The target was an SCO family protein from unclassified Gammaproteobacteria.

Target sequence: MKKNLFFTVFLLFVNCICSAQHNEMHSHNNEVSIIDDGLFGNIIIDFELIDHNGAKVSIEDFSGQFLFIGFGFTNCPNVCPMMAFNIGNAVSSLGEGSKGIFISVDSERDTPEITHNYASNFGENMIGLSGSFEEINLVANNFNVSYAITKTQNNYTVQHTSNIYIVDQSGDLVDILPFSSSSSELIESIL

Starting binder sequence: MIIKVKLKDGQEFVYEPDDDDEIEIEIVPHENGDSLSIFVYDDDGDEVTHIFIPNIENIEYLEIT

Predicted structure:
């Protein structure tokens, strides 16, 4: 039995040197830190995932609509239902020009059908998407989403901090709002 | 043993594996930055925890002791 391999990985990051402190960065770079916080500067608005029909869908399939994209999992007890409820209400109020997209990071439990059945309970304009472990991790990396899944004897716990990504009709990122944003705040983001 | 990950945006993951658990770390290249995964396996070789961190430059610190 291999055990007790003490492994201390100490990663030092100098925040005034984002990629190279002074090369492409400004002197003290305070104004750049919002972009370099990884919320906006690293994000690629792209995904290829699986819908409840087993079809591959990508961001281009929603061209012409405003998108409200949230990450979660269907067994989430608190924050995911609140987020999905607020997205669902926002896109219901906005109508056919908008779509709510719920992406599950729990590739082991959440099939495309399970994910969509969950999302559709929050409104007709809600879609649930899932994928393989590799597909989800690629999308999570593109959107800068972290997560942790811990299995217990009878259940999972999942920890994540997720934002709501607001994408315009051309597929461009318009805003990133906290997962706790109200439906009114979501609607305001595109007006 | 304790796993602590703190991200630059203030997110924090803290996990305390059992004494017999094994840890694996994987770094996967991506166009917009490498991802880091921490896997924890129990005595039977079953995965009990997975921590996924996009873009390892977002890590303020990582400690596994």

All structures and binding effects described here were predicted by computation, and none was measured experimentally.

## Trial 1: N32→M

The predicted effect of N32→M was negative relative to the parent, the best design so far, which was retained. In a binder loop, N32 had hydrogen-bonded to target N141 and the backbone of N42. Methionine packed against target N42 and I44 but made none of these bonds. The pose shifted, and binder Q11 and N55 also lost hydrogen bonds, suggesting that nonpolar contact was a poor substitute at this asparagine-rich site.

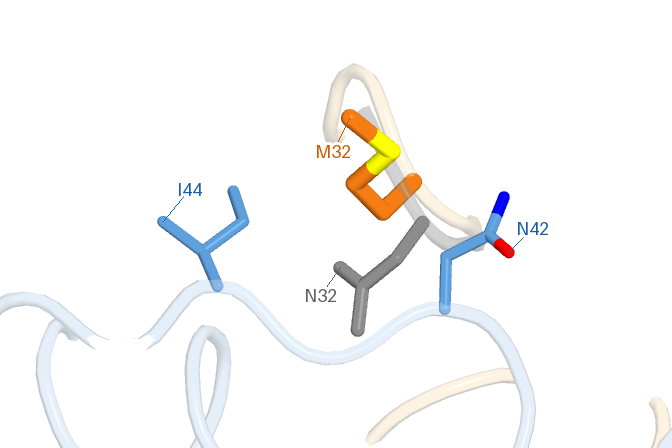
N32→M beside target N42 and I44, with the old binder overlaid on the new pose (old side chain gray, new orange, target residues blue). These views use one predicted model apiece and draw its polar contacts as dashes; some don't hold up in repeat predictions, and the text doesn't count them.

## Trial 2: F52→M

F52→M left computed binding essentially unchanged and was not adopted. On binder strand 5, methionine preserved phenylalanine's packing against target A140, N141 and Y147 and the backbone pairing with Y147, but lost N137. The shifted pose traded hydrogen bonds to target S146 and N141 for contacts with L39 and F40. A flexible hydrophobic side chain apparently sufficed here.

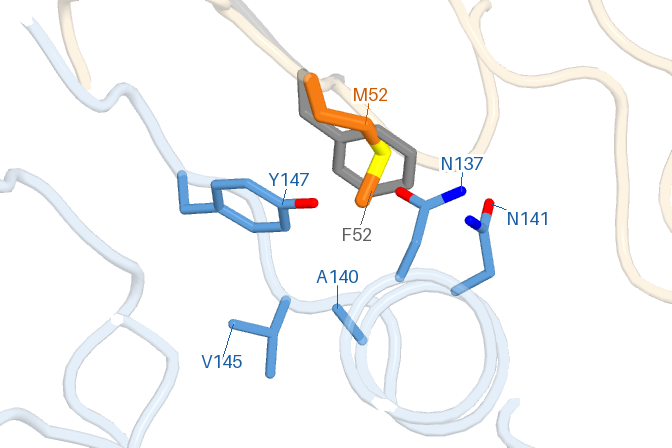
F52→M among target N137, A140, N141, V145 and Y147.

## Trial 3: E57→S

With E57→S, the prediction stayed about level and the parent stood. Although the pose moved, neither residue at this binder loop position touched the target consistently, so removing the charge probably cost little.

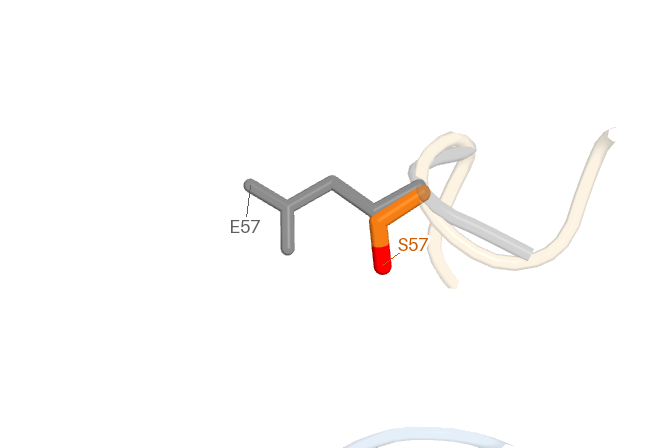
E57→S, with the old binder overlaid on the new pose and no target residue near enough to draw.

## Trial 4: F13→G

The predicted effect of F13→G was neutral, and it was not carried forward. On binder strand 2, the ring had packed against target S146, Y147, A148 and Q159, whereas glycine made no lasting contact in the shifted pose. The contacts did not explain why so large a loss was tolerated.

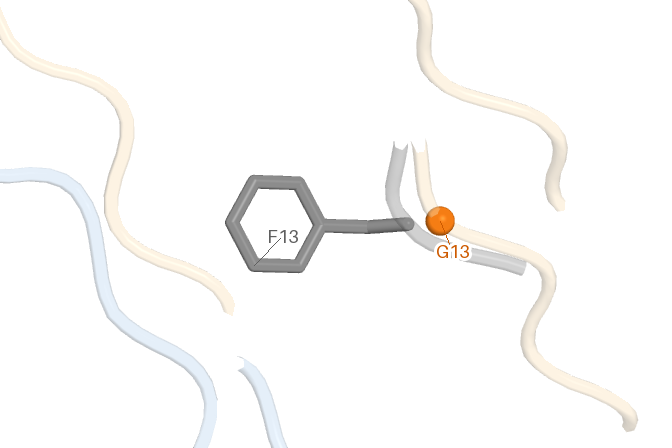
F13→G, with the old binder overlaid on the new pose and no target residue within drawing range.

## Trial 5: D19→E + Y61→V + E63→Y

D19→E + Y61→V + E63→Y came out even with the parent in the prediction and was set aside. Binder loop residue D19 had grazed target N4, and on strand 6, E63 had grazed target V9 while Y61 had no stable contact. None of the new residues engaged the target steadily, consistent with peripheral positions.

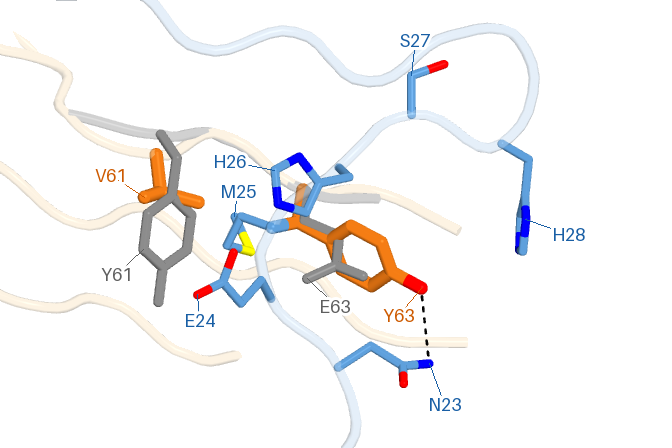
Y61→V and E63→Y near target N23 through H28, with the old binder overlaid on the new pose.

## Trial 6: K8→E

Computed binding held steady with K8→E, so the parent remained. Lysine in this binder loop had no persistent contact, and glutamate only brushed target F13, L39 and F40. These hydrophobic residues offered no charged partner, which may explain the indifference to charge reversal.

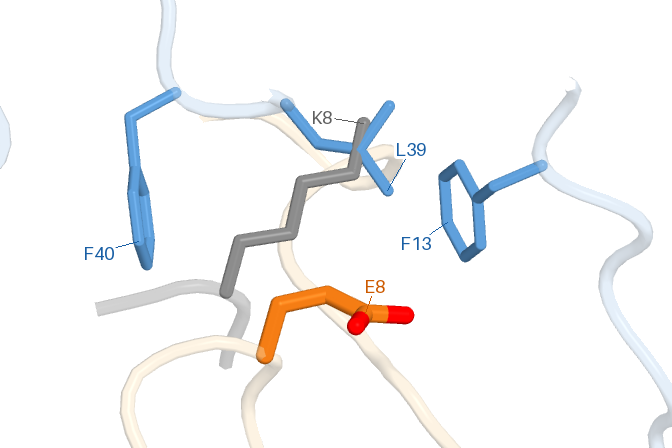
K8→E near target F13, L39 and F40.

## Trial 7: Y15→V

Y15→V was computed to be favorable, and the variant became the parent. Tyrosine on binder strand 2 had packed against target T150, while valine only lightly touched T150 and Q159. In the shifted pose, binder N58 gave up its hydrogen bond to target N144, bonded to the backbone of F40 and packed against that residue. Binder Q11 lost its bond to target S146. Valine suits strands, and its smaller size may have let the binder settle differently.

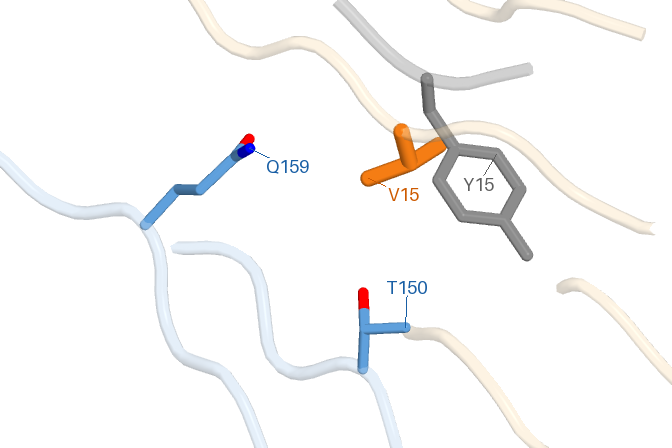
Y15→V beside target T150 and Q159.

## Trial 8: P54→A

Computed binding went up with P54→A, which was carried forward. In the binder loop after strand 5, proline had packed against target N141, N144, V145 and S146. Alanine kept the packing on N144 and V145 and formed backbone hydrogen bonds to N141 and S146. Unlike proline, alanine has a backbone NH and no ring constraining the chain, which plausibly allowed this fit.

As the pose adjusted, binder N58 regained its bond to target N144. The predicted gain came despite lost bonds from binder Q11 and N32 to target T161 and N141, respectively, and an approach of like charges between binder E47 and target E108.

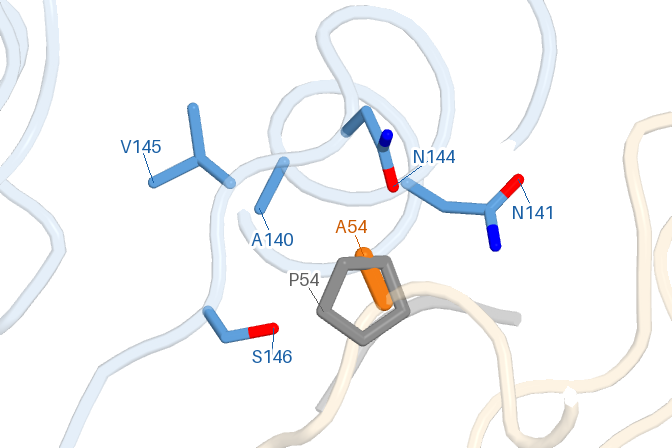
P54→A among target A140, N141, N144, V145 and S146.

## Trial 9: S35→L

S35→L made the design far less likely to bind, by the model, and was rejected. Serine on binder strand 4 had made only marginal contact with target N141. The leucine variant could not be placed reliably, so its contacts were unknown. A bulky nonpolar side chain may have crowded the hydrogen bonds around N141.

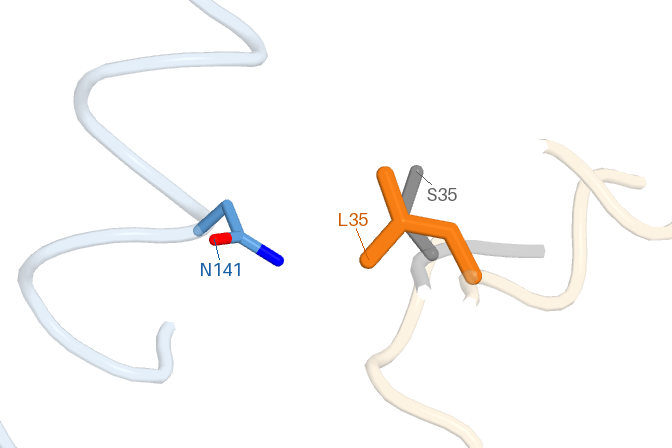
S35→L near target N141, with the variant overlaid on the earlier design's pose.

## Trial 10: K8→Q

K8→Q had no clear predicted effect and was not kept. In the parent, this binder loop lysine now rested against target F40, and glutamine did the same. The pose shifted, adding hydrogen bonds from the binder V14 backbone to target Q159 and from binder N32 to target N141. As with glutamate earlier, the positive charge appeared dispensable.

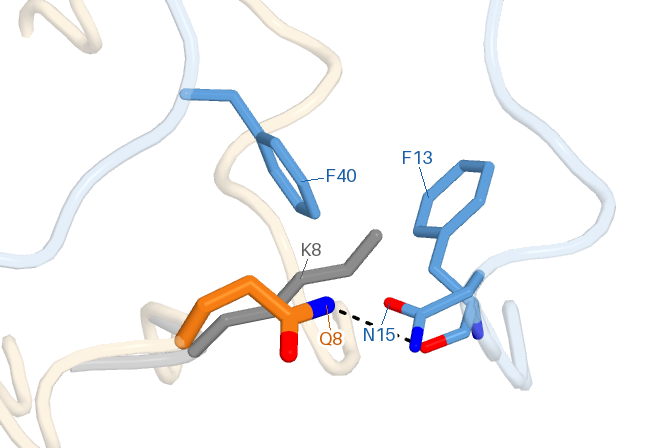
K8→Q near target F13, N15 and F40, with the old binder overlaid on the new pose.

## Trial 11: E12→V + D19→E + H30→R

E12→V + D19→E + H30→R came out ahead in the prediction and became the parent. Binder loop residue H30 had packed against target L138 and N141. Arginine kept the N141 contact, and its long, positive side chain formed a salt bridge with E134. On binder strand 2, position 12 exchanged a faint contact with target H160 for one with Q159, while loop residue E19, unlike D19, grazed target K3.

Elsewhere, binder Q11 bonded to and packed against target T161, the binder V14 backbone bonded to target Q159, and binder E47 no longer lay close to target E108. The benefit could not be assigned to any single replacement.

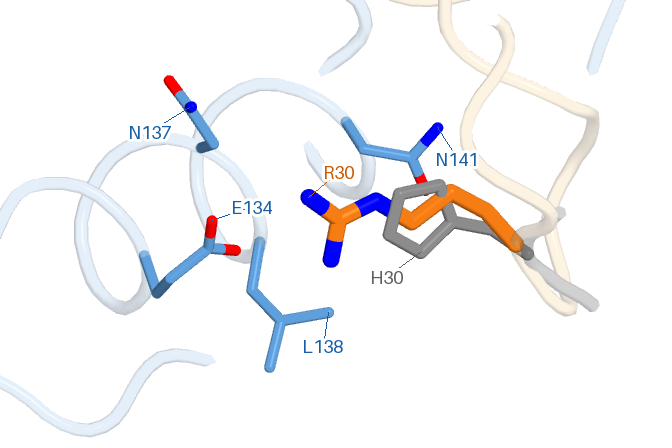
H30→R beside target E134, N137, L138 and N141, with the old binder overlaid on the new pose.

## Trial 12: D18→E

The prediction was much the same after D18→E, and the parent was retained. The pose moved, but neither acid in this binder loop held a target contact, so the extra length apparently reached nothing useful.

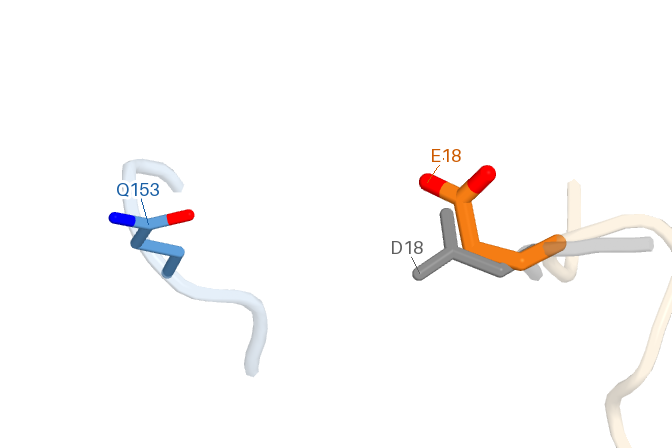
D18→E near target Q153.

## Trial 13: R30→Y

R30→Y was computed to be neutral and was not adopted. Tyrosine in this binder loop lost the salt bridge to target E134 but packed against L138 and N141, as histidine had. The shifted pose also cost binder E57 and N58 contacts in the target's L39–F40 loop. The salt bridge therefore seemed nonessential, leaving the source of the predicted gain in trial 11 unresolved.

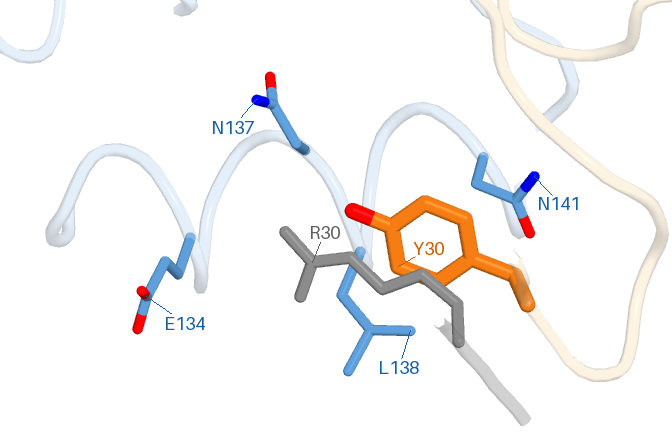
R30→Y beside target E134, N137, L138 and N141.

## Trial 14: E19→F

Computed binding hardly moved with E19→F, leaving the parent in place. Glutamate in this binder loop had only skimmed target K3, and phenylalanine found no steady partner. The position seemed to contribute little, whether acidic or aromatic.

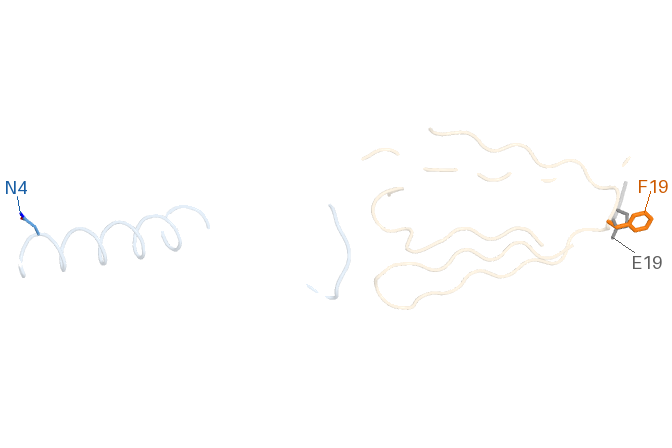
E19→F near target N4.

## Trial 15: D18→G

D18→G left the design about as likely to bind, by the model, and was dropped. Neither residue contacted the target consistently. Together with D18→E, this suggested that the side chain at this binder loop position mattered little.

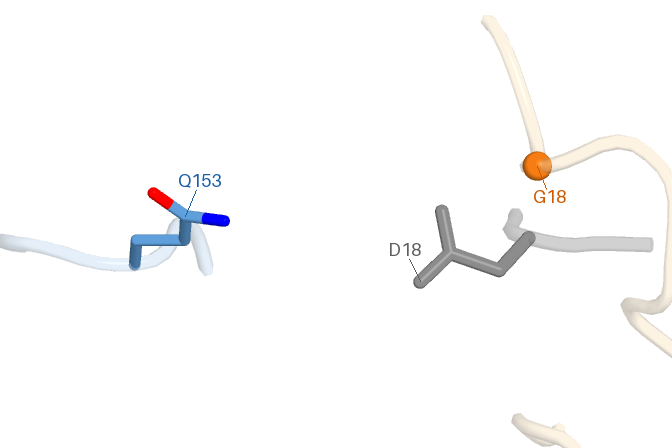
D18→G near target Q153.

## Trial 16: D9→A

D9→A was computed to be unfavorable, and the parent stood. Binder loop residue D9 had packed against target L39, a contact that the shorter alanine did not sustain. In the shifted pose, binder N32 gained packing on target N42, but binder E57 and N58 lost theirs on target F40 and L39, and binder Q11 lost its bond to target T161. Aspartate may have helped hold this edge of the interface, through its contact or by shaping its own loop.

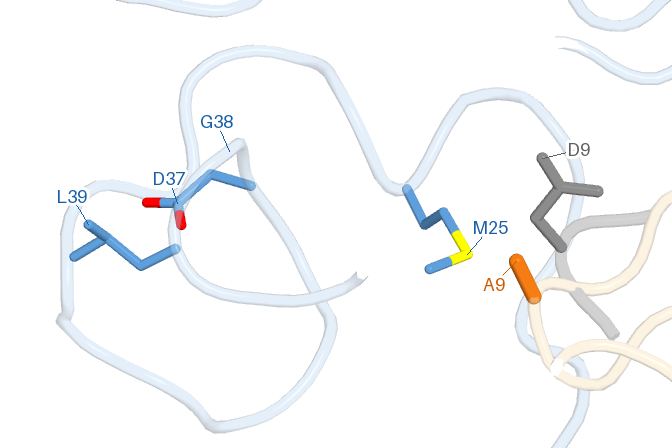
D9→A near target M25, D37, G38 and L39.

## Trial 17: I25→P + H50→Q + E60→A

I25→P + H50→Q + E60→A came out far behind in the prediction, with no dependable pose, and was discarded. H50 on binder strand 5 had packed against target F133 and Y147 and paired with the I149 backbone. Binder I25 on strand 3 and E60 on strand 6 had only brushed target F7 and L11, respectively. Proline could have disrupted its strand, or glutamine could have weakened the aromatic packing, but the replacements were not tested separately.

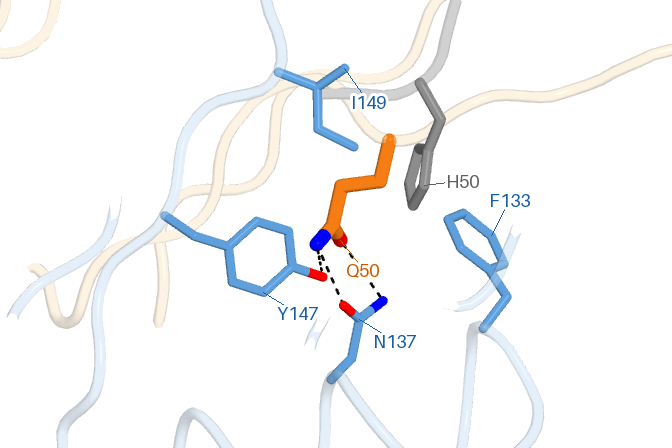
H50→Q among target F133, N137, Y147 and I149.

## Final design

The best design carried E12→V + Y15→V + D19→E + H30→R + P54→A. It was far more likely to bind than the starting design, by the model, and its interface was predicted with confidence.

Final binder sequence: MIIKVKLKDGQVFVVEPDEDDEIEIEIVPRENGDSLSIFVYDDDGDEVTHIFIANIENIEYLEIT

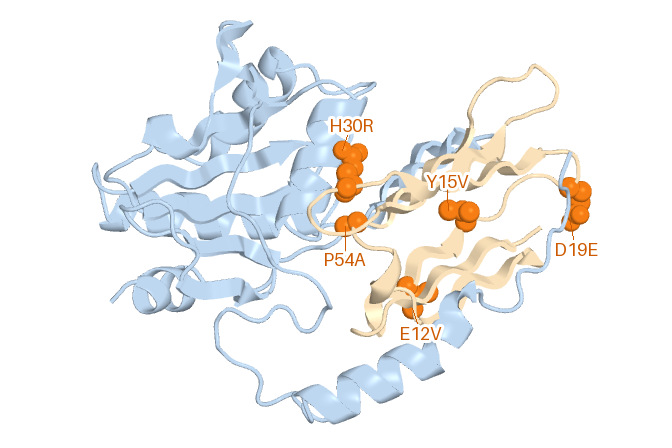
The final complex, with the target pale blue, the binder pale orange and side chains that differ from the start as orange spheres.

## What the predictions favored

The modelled interface centered on backbone pairing of binder V48, H50 and F52 with target K151, I149 and Y147, respectively. Binder F39 and H50 laid their rings against target F133, and position 52 accepted phenylalanine or methionine against target A140 and Y147.

Around target N141, the predictions favored hydrogen bonding and little bulk: asparagine over methionine at binder position 32, serine over leucine at 35, and alanine over proline at 54. Valine was preferred to tyrosine at binder position 15. Beside the target's L39–F40 loop, binder D9 was preferred to alanine, and binder N58 linked that loop to target N144.

Binder position 30 accepted arginine or tyrosine, and the replacements tried at 8, 13, 18, 19 and 57 made little difference when tested alone. The predictions argued against large nonpolar side chains at binder positions 32 and 35, shortening D9, and the combination I25→P + H50→Q + E60→A.